An aspartate at the end of a helix sits in the middle of this site on the bacterial ribonuclease VapC, with hydrophobic side chains on one side and exposed loop backbone on the other. The binder was an antibody Fv. All structures and binding outcomes here were predicted by a model, and none was measured.

Target: MIVIDSSAVVAILEREDDSALYARVIQDADDLTMSAVNAHECAVVLRRRRGPEGERILWLFLTDNGVQILPFDEEQARRASEAFGKYGKGIDAKARLNLADCAAYALAKSLSAPLLFKGDDFIHTDIEVAAR

Starting Fv: VH: DVQLQESGPSLVKPSQTLSLTCSVTGDSSRANTFSWIRKFPGNRLEYMGYVLYMIQLIYNPSLKSRISITRDTSKNQYYLDLNSVTTEDTATYYCANNSSGYWGQGTLVTVSA VL: DIVLTQSPATLSVTPGNSVSLSCRASQSVGFGLHWYQQKSHESPRLLIKFVDMLLSGIPSRFSGSGSGTDFTLSINSVETEDFGMYFCQQFWSENITFGGGTKLEIK

Structure prediction before any mutation:
């Protein structure tokens, strides 16, 4: 089981230089999950960059790969709030997690699952990184 | 790796229901999106529909009134029922896993009186 | 329905040469286009998702390009195991459709 951060999906769909690495992890994983917060974040980002077409391709991509979108309920909100208190932007100078990053963190911790992400968002946290 | 095997009758009479089973074996990688596709004589492919775990099925509109796709996760099996068949339904029927991109070997079904 | 027109219907090539297969959509499908291969006496297999995302285990001599309505599958230095049928498929609309196919055969 792997939890996907929006940064990995955006990297794939925008054909960023390292997109093949994230695509391979997604293809090879047993189970794929994503917080509803991160799915919404992806949809907003892609709609802003590519219009309605970008948002449509996001939902097609998540469906085609069988990504299970999990609800962001009260338990997840409390876990994400605790993560922000430890690693949040303006709290921790190195990790600097934003609101959506904390949702991805909360889901990954609640599932005891590694997180797939791009960039420096999570390397200064205690999250297990998805193998690549 | 994932292996898919279609099974069911090779001959069906017009007006009957065609019922096929897809069995998934081997590596239990993701089976969240599962499809039925058929290939007509002359190499034309037709997407019949797919099953999402915990989500409603998506059917080809031309088949919607007579198709049903279901799954049994405990048996790792997926089912196709196509009602009221005609000779135009003669085709090779495939099951496929979208995530892995692998298809079963296919099963030829002939509809004739 | 979105019609996918593949050309040419048949393409003859000597092994070692490179080829390009065309798929044209009757209306924009964005990046919602996949490519399949079916060799003689085998089942179809998925080669490329979303125009250019090569599946694991597919040789790097395969590549895809295009967007909107015009798409290309390229095979660099064709090998003897590459002969067979190639299909494009759009996953953009609710009514999923396939192209008519291109047969790649030995010259």
């Amino acid at each position: 089981m792997i939890v996907i951060d929006s940064s990995a999906v955006v990297a794939i769909l925008e054909r960023e230089d390292d997109s093949a690495l994230y695509a391979r992890v997604i293809q090879d994983a047993d189970d794929l999950t994503m917080s509803a917060v991160n799915a919404h974040e992806c949809a907003v980002v892609l709609r802003r960059r590519r219009g309605p077409e970008g948002e449509r391709i996001l939902w097609l991509f998540l469906t085609d790969n069988g990504v299970q979108i999990l609800p962001f309920d009260e338990e997840q909100a409390r876990r994400a709030s605790e993560a922000f208190g430890k690693y949040g932007k303006g709290i921790d100078a190195k990790a600097r997690l934003n609101l959506a990053d904390c949702a991805a963190y909360a889901l990954a911790k609640s599932l005891s699952a590694p997180l797939l992400f791009k960039g420096d968002d999570f390397i200064h946290t205690d999250i297990e990184v998805a193998a690549r | 790796d994932v292996q898919l095997q279609e099974s069911g009758p090779s001959l069906v009479k017009p007006s009957q229901t065609l019922s096929l089973t897809c069995s998934v074996t081997g590596d239990s990688s993701r089976a969240n999106t599962f499809s039925w596709i058929r290939k007509f004589p002359g190499n034309r492919l037709e997407y019949m529909g797919y099953v999402l775990y915990m989500i409603q099925l998506i059917y080809n509109p031309s088949l919607k009134s007579r198709i049903s796709i279901t799954r049994d996760t405990s048996k790792n099996q997926y089912y196709l029922d196509l009602n009221s068949v005609t000779t135009e339904d003669t085709a090779t029927y495939y099951c496929a896993n979208n995530s892995s991109g692998y298809w079963g070997q296919g099963t030829l079904v002939t509809v004739s009186a | 329905d979105i019609v996918l027109t593949q050309s040419p219907a048949t393409l003859s090539v000597t092994p070692g040469n490179s080829v390009s297969l065309s798929c044209r959509a009757s209306q924009s499908v964005g990046f919602g286009l996949h490519w399949y291969q079916q060799k003689s006496h085998e089942s179809p297999r998925l080669l490329i998702k979303f125009v250019d995302m090569l599946l694991s285990g597919i040789p790097s001599r395969f590549s895809g390009s295009g967007s909107g309505t015009d798409f290309t599958l390229s095979i660099n230095s064709v090998e003897t195991e590459d002969f067979g049928m190639y299909f494009c498929q759009q996953f953009w609309s609710e009514n999923i459709t396939f192209g008519g196919g291109t047969k790649l055969e030995i010259k």

Numbering runs sequentially along each chain. Antibody residues carry HC (heavy chain) or LC (light chain), and unlabelled residues belong to the target. At the start, that aspartate, D64, formed a salt bridge with LC K49, while LC aromatics covered I57, L60 and F61.

## Variant 1: HC Y53R, LC G30F

HC Y53 had no steady contact, and LC G30 only grazed E53. Against the starting design, the variant won on predicted affinity by a wide margin and became the current lead. LC F30 lay against R50, E53 and I57, while HC R53 just brushed Q68. Covering the helix with a ring probably helped, though neither mutation was tested alone.

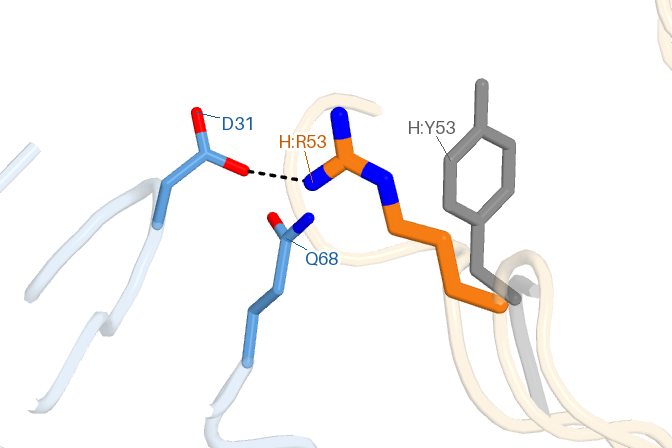
HC Y53R near D31 and Q68, with the old side chain gray, the new one orange and target residues blue. Here and below, any dashes link polar atoms that lie close in one sampled model; the text follows the consensus of the predictions, so the two can differ.

## Variant 2: LC F31I, LC F91V

LC F31 rested on R15, R50 and I57, and LC F91 on L60. Predicted binding after these mutations was reduced. LC I31 kept only I57, and LC V91 hardly reached L60. Both stayed hydrophobic, so lost reach is the likely explanation.

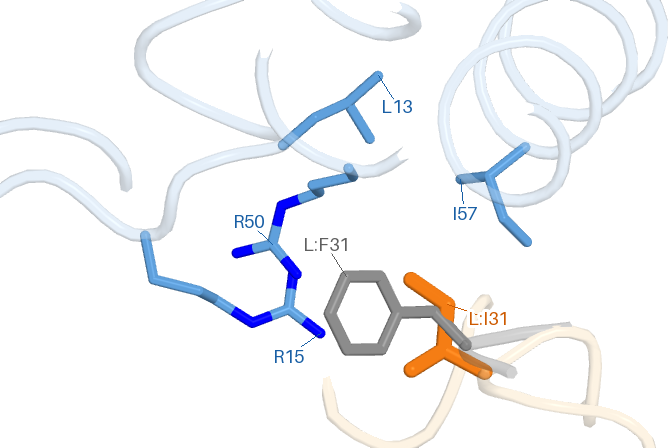
LC F31I with L13, R15, R50 and I57.

## Variant 3: HC N32T, LC F30W

HC N32 skimmed G66, and LC F30 covered R50, E53 and I57. The computed verdict was reduced binding. HC T32 behaved much like the asparagine, while LC W30 lost I57. The larger indole may have fitted this patch less well than a phenyl ring.

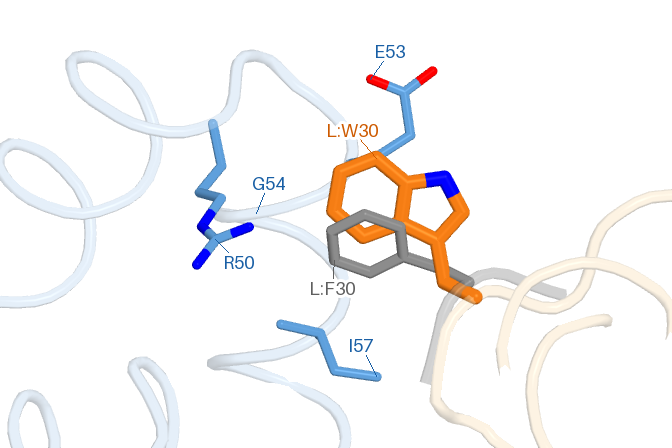
LC F30W with R50, E53, G54 and I57.

## Variant 4: LC F50Y, LC F91Y

LC F50 sat among I57, L60, F61 and D64, its backbone hydrogen-bonded to R15, while LC F91 touched L60. The pair appeared highly detrimental to predicted binding. The model could not place the antibody reliably, leaving no contacts to interpret. Burying hydroxyls against a hydrophobic surface may have been costly.

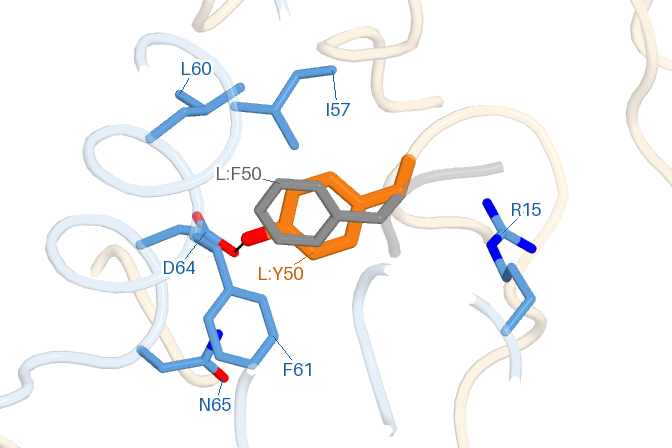
LC F50Y with R15, I57, L60, F61 and D64.

## Variant 5: HC R30T, LC M53E

HC R30 hydrogen-bonded to the backbone of I26, A29 and N65, and LC M53 leaned on I12. Against the current lead, the variant lost heavily on predicted affinity. No dependable pose emerged. Threonine may be too short for those bonds, and glutamate is a poor partner for an isoleucine.

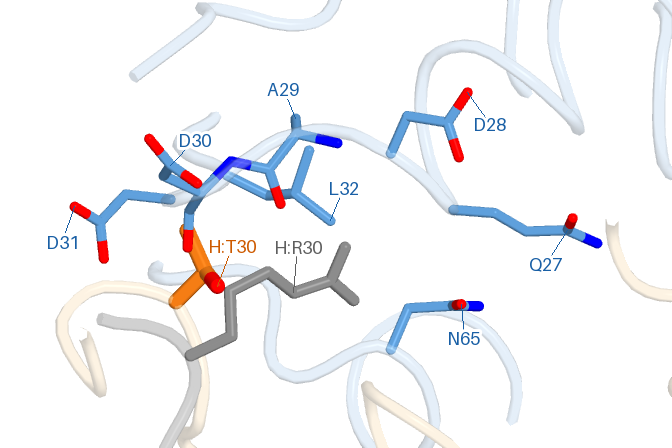
HC R30T, laid onto the earlier pose, with Q27 through L32 and N65.

## Variant 6: HC L52Y, LC W92R

HC L52 touched T63, while LC W92 spanned E53, R56, I57 and L60. Modelled binding afterward was sharply reduced. HC Y52 kept T63, but LC R92 held only E53, and the salt bridge from LC K49 to D64 disappeared. The contacts suggest that losing the broad indole was the larger problem.

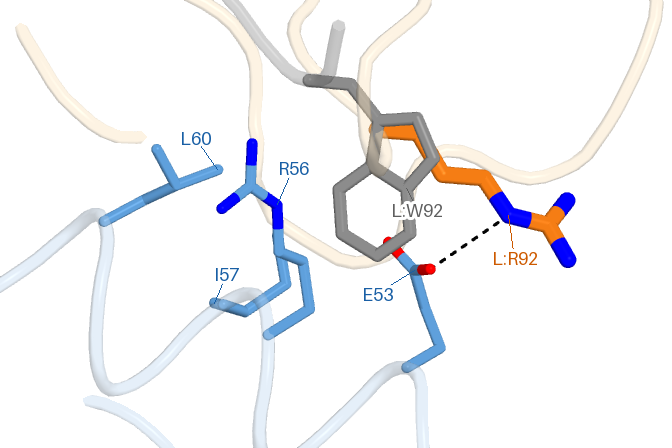
LC W92R with E53, R56, I57 and L60.

## Variant 7: LC L55P, LC S56V

LC L55 grazed Q27, and LC S56 hydrogen-bonded to Q27 and D28. The predicted verdict was much weaker binding. Neither replacement made steady contact, and LC F30 and LC F31 both lost I57. Valine lacks serine's hydroxyl, and proline may have reshaped the loop.

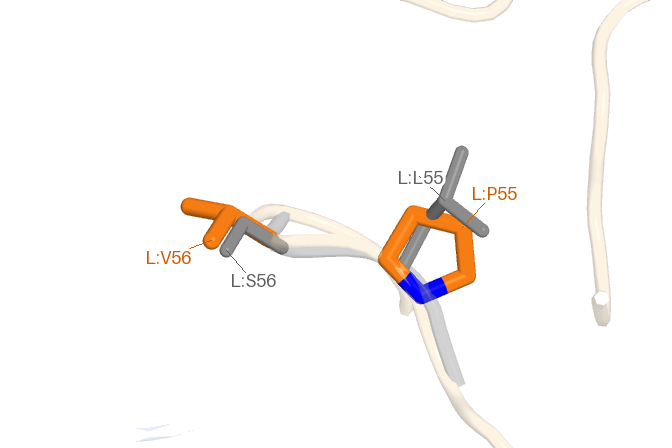
LC L55P and LC S56V, with the old binder laid onto the new pose.

## Variant 8: HC T33N, HC L52Y

HC T33 scarcely reached T63, on which HC L52 rested. The mutations appeared beneficial to predicted binding and were carried forward. HC N33 hydrogen-bonded to the backbone of T63 and D64, and HC Y52 kept T63 while bonding to the backbone of V67. Longer side chains with polar tips seem to suit this exposed backbone. The same tyrosine featured in variant 6, which further implicates LC W92R there.

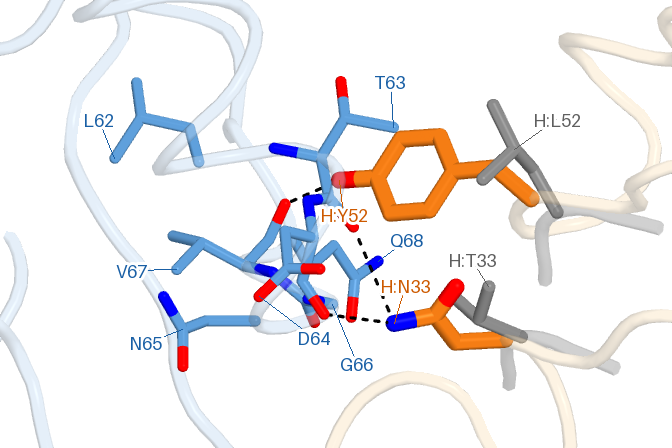
HC T33N and HC L52Y with L62 through Q68.

## Variant 9: LC M53F, LC I96F

LC M53 touched I12, and LC I96 had no lasting target contact. This variant won on predicted affinity and replaced the current lead. LC F53 reached both I12 and R15, plausibly because a ring can pair with aliphatic and guanidinium groups alike. LC F96 made no steady contact but may have acted indirectly, since HC Y50 and LC F91 gained contacts with D64 while LC H34 lost its bond there.

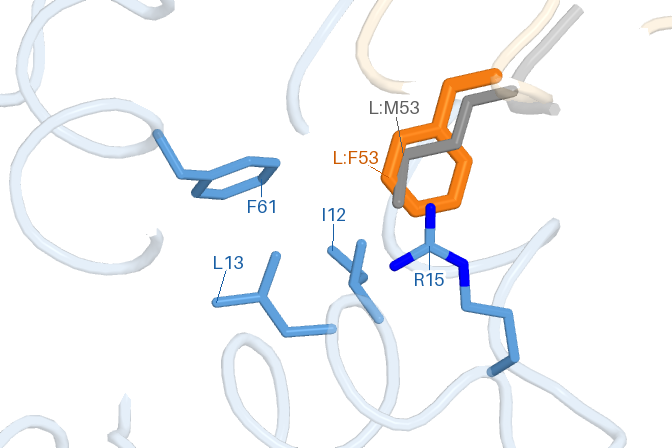
LC M53F with I12, L13, R15 and F61.

## Variant 10: HC Y52G, LC F50Y

HC Y52 now covered L62, T63, G66 and V67, and LC F50 still met I57, L60, F61 and D64. Computed binding after the change fell steeply. HC G52 lost contact, while LC Y50 gained a hydrogen bond to D64 but gave up I57 and L60. The new bond apparently could not repay the packing lost at both positions.

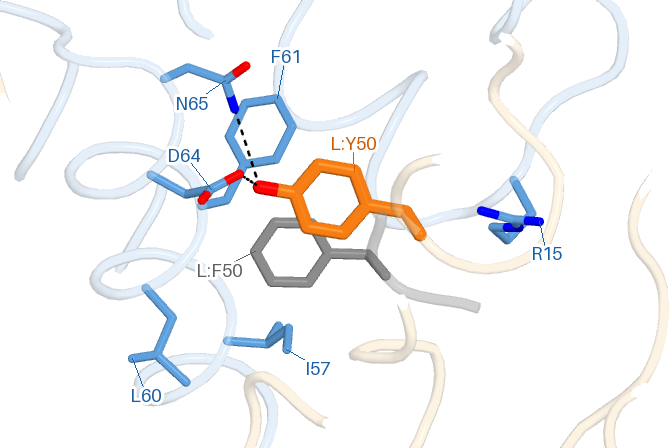
LC F50Y with R15, I57, L60, F61 and D64.

## Variant 11: HC Y52A, LC F53V

HC Y52 lay along the turn around G66, and LC F53 against I12 and R15. The model's verdict was greatly reduced binding. The pose was too uncertain to read, but both small replacements would probably leave surface uncovered.

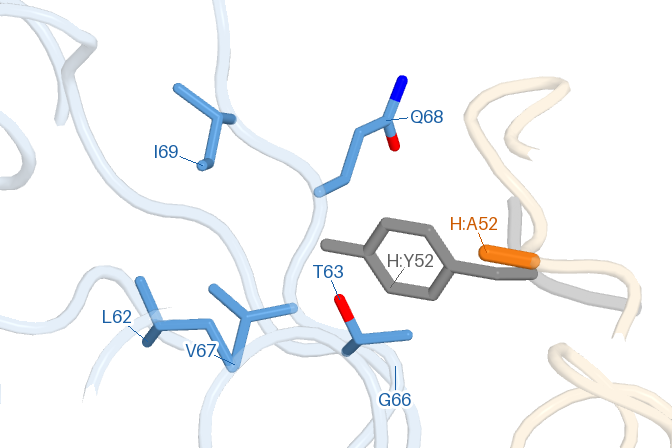
HC Y52A with L62, T63 and G66 through I69.

## Variant 12: HC N33D, LC F53A

HC N33 bonded to the backbone of D64, and LC F53 contacted I12 and R15. The pair appeared very harmful to predicted binding. With no trustworthy pose, the reasons are conjecture: aspartate swaps a hydrogen-bond donor for a negative charge near D64, and alanine removes the ring.

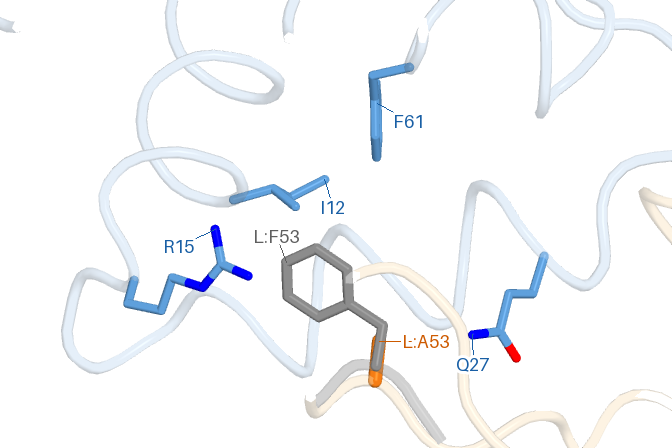
LC F53A, laid onto the earlier pose, with I12, R15, Q27 and F61.

## Variant 13: HC Y52D, LC S93L

HC Y52 covered the turn and bonded to the V67 backbone, while LC S93 only brushed R56. The variant lost badly to the current lead on predicted affinity. Its placement was unresolved. A short, charged aspartate seems a poor substitute for tyrosine, although the leucine may also have contributed.

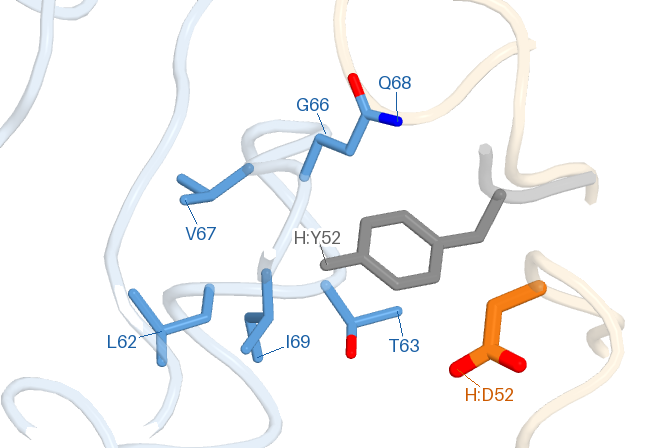
HC Y52D with L62, T63 and G66 through I69.

## Variant 14: HC Y50L, LC F30I

HC Y50 hydrogen-bonded to the backbone of T63 and D64, and LC F30 lay across R50, E53 and I57. Expected binding after these mutations was far lower. HC L50 merely grazed T63, and LC I30 retained only E53. Aliphatic side chains apparently could replace neither the hydroxyl nor the rings' reach.

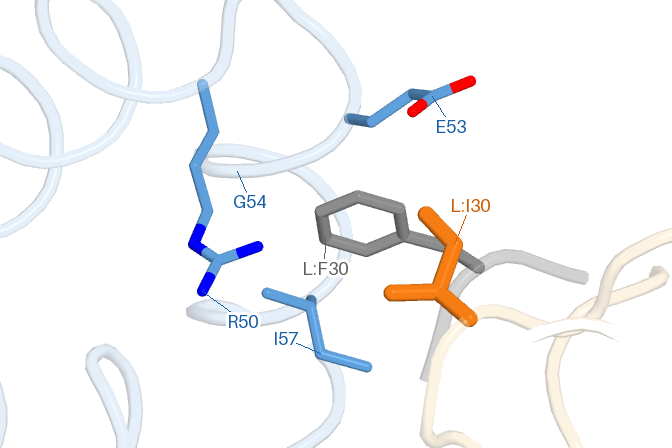
LC F30I with R50, E53, G54 and I57.

## Variant 15: HC R53K, LC D52L

HC R53 rested on V67 and Q68, and LC D52 formed a salt bridge with R15. The computed verdict was much poorer binding. The pose shifted, HC K53 made no steady contact, and LC L52 touched R15 without pairing its charge. Losing the salt bridge is a plausible cause, but the shift makes the effects hard to separate.

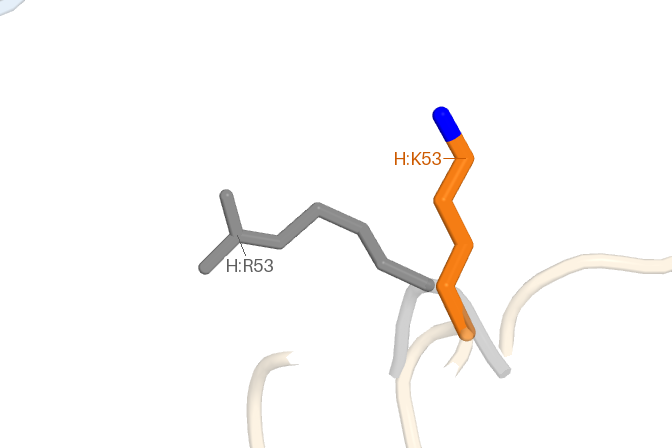
HC R53K, with the old binder laid onto the new pose.

## What VapC wants from a binder

Variant 9 was the best overall, with far better predicted binding than the start. It carried HC T33N, HC L52Y, HC Y53R, LC G30F, LC M53F and LC I96F.

Final Fv: VH: DVQLQESGPSLVKPSQTLSLTCSVTGDSSRANNFSWIRKFPGNRLEYMGYVYRMIQLIYNPSLKSRISITRDTSKNQYYLDLNSVTTEDTATYYCANNSSGYWGQGTLVTVSA VL: DIVLTQSPATLSVTPGNSVSLSCRASQSVFFGLHWYQQKSHESPRLLIKFVDFLLSGIPSRFSGSGSGTDFTLSINSVETEDFGMYFCQQFWSENFTFGGGTKLEIK

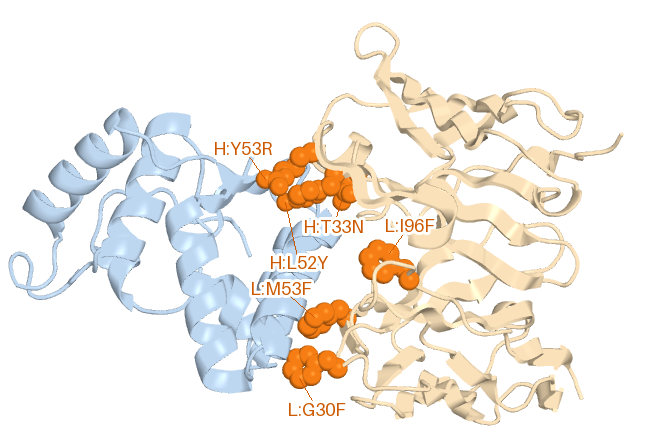
The final complex, with the target pale blue, the binder pale orange and side chains that differ from the start as orange spheres.

Because mutations came in pairs, preferences at single positions are inferences. The predictions favored aromatic cover over the helix bearing I57 and L60, with phenylalanine at LC 30, 31, 50 and 91 and tryptophan at LC 92. Another phenylalanine at LC 53 suited I12 and R15. Along T63 to V67, they favored side chains able to hydrogen-bond to backbone, namely HC N33, HC Y50 and HC Y52.

They also favored keeping the polar anchors: LC K49 with D64, LC D52 with R15, LC S56 with Q27 and D28, and HC R30 with the backbone near Q27. The changes to avoid, by these predictions, were replacing interface rings with smaller or charged groups, adding hydroxyls at LC 50 and 91, enlarging LC 30 to tryptophan, and placing acids at HC 33, HC 52 or LC 53.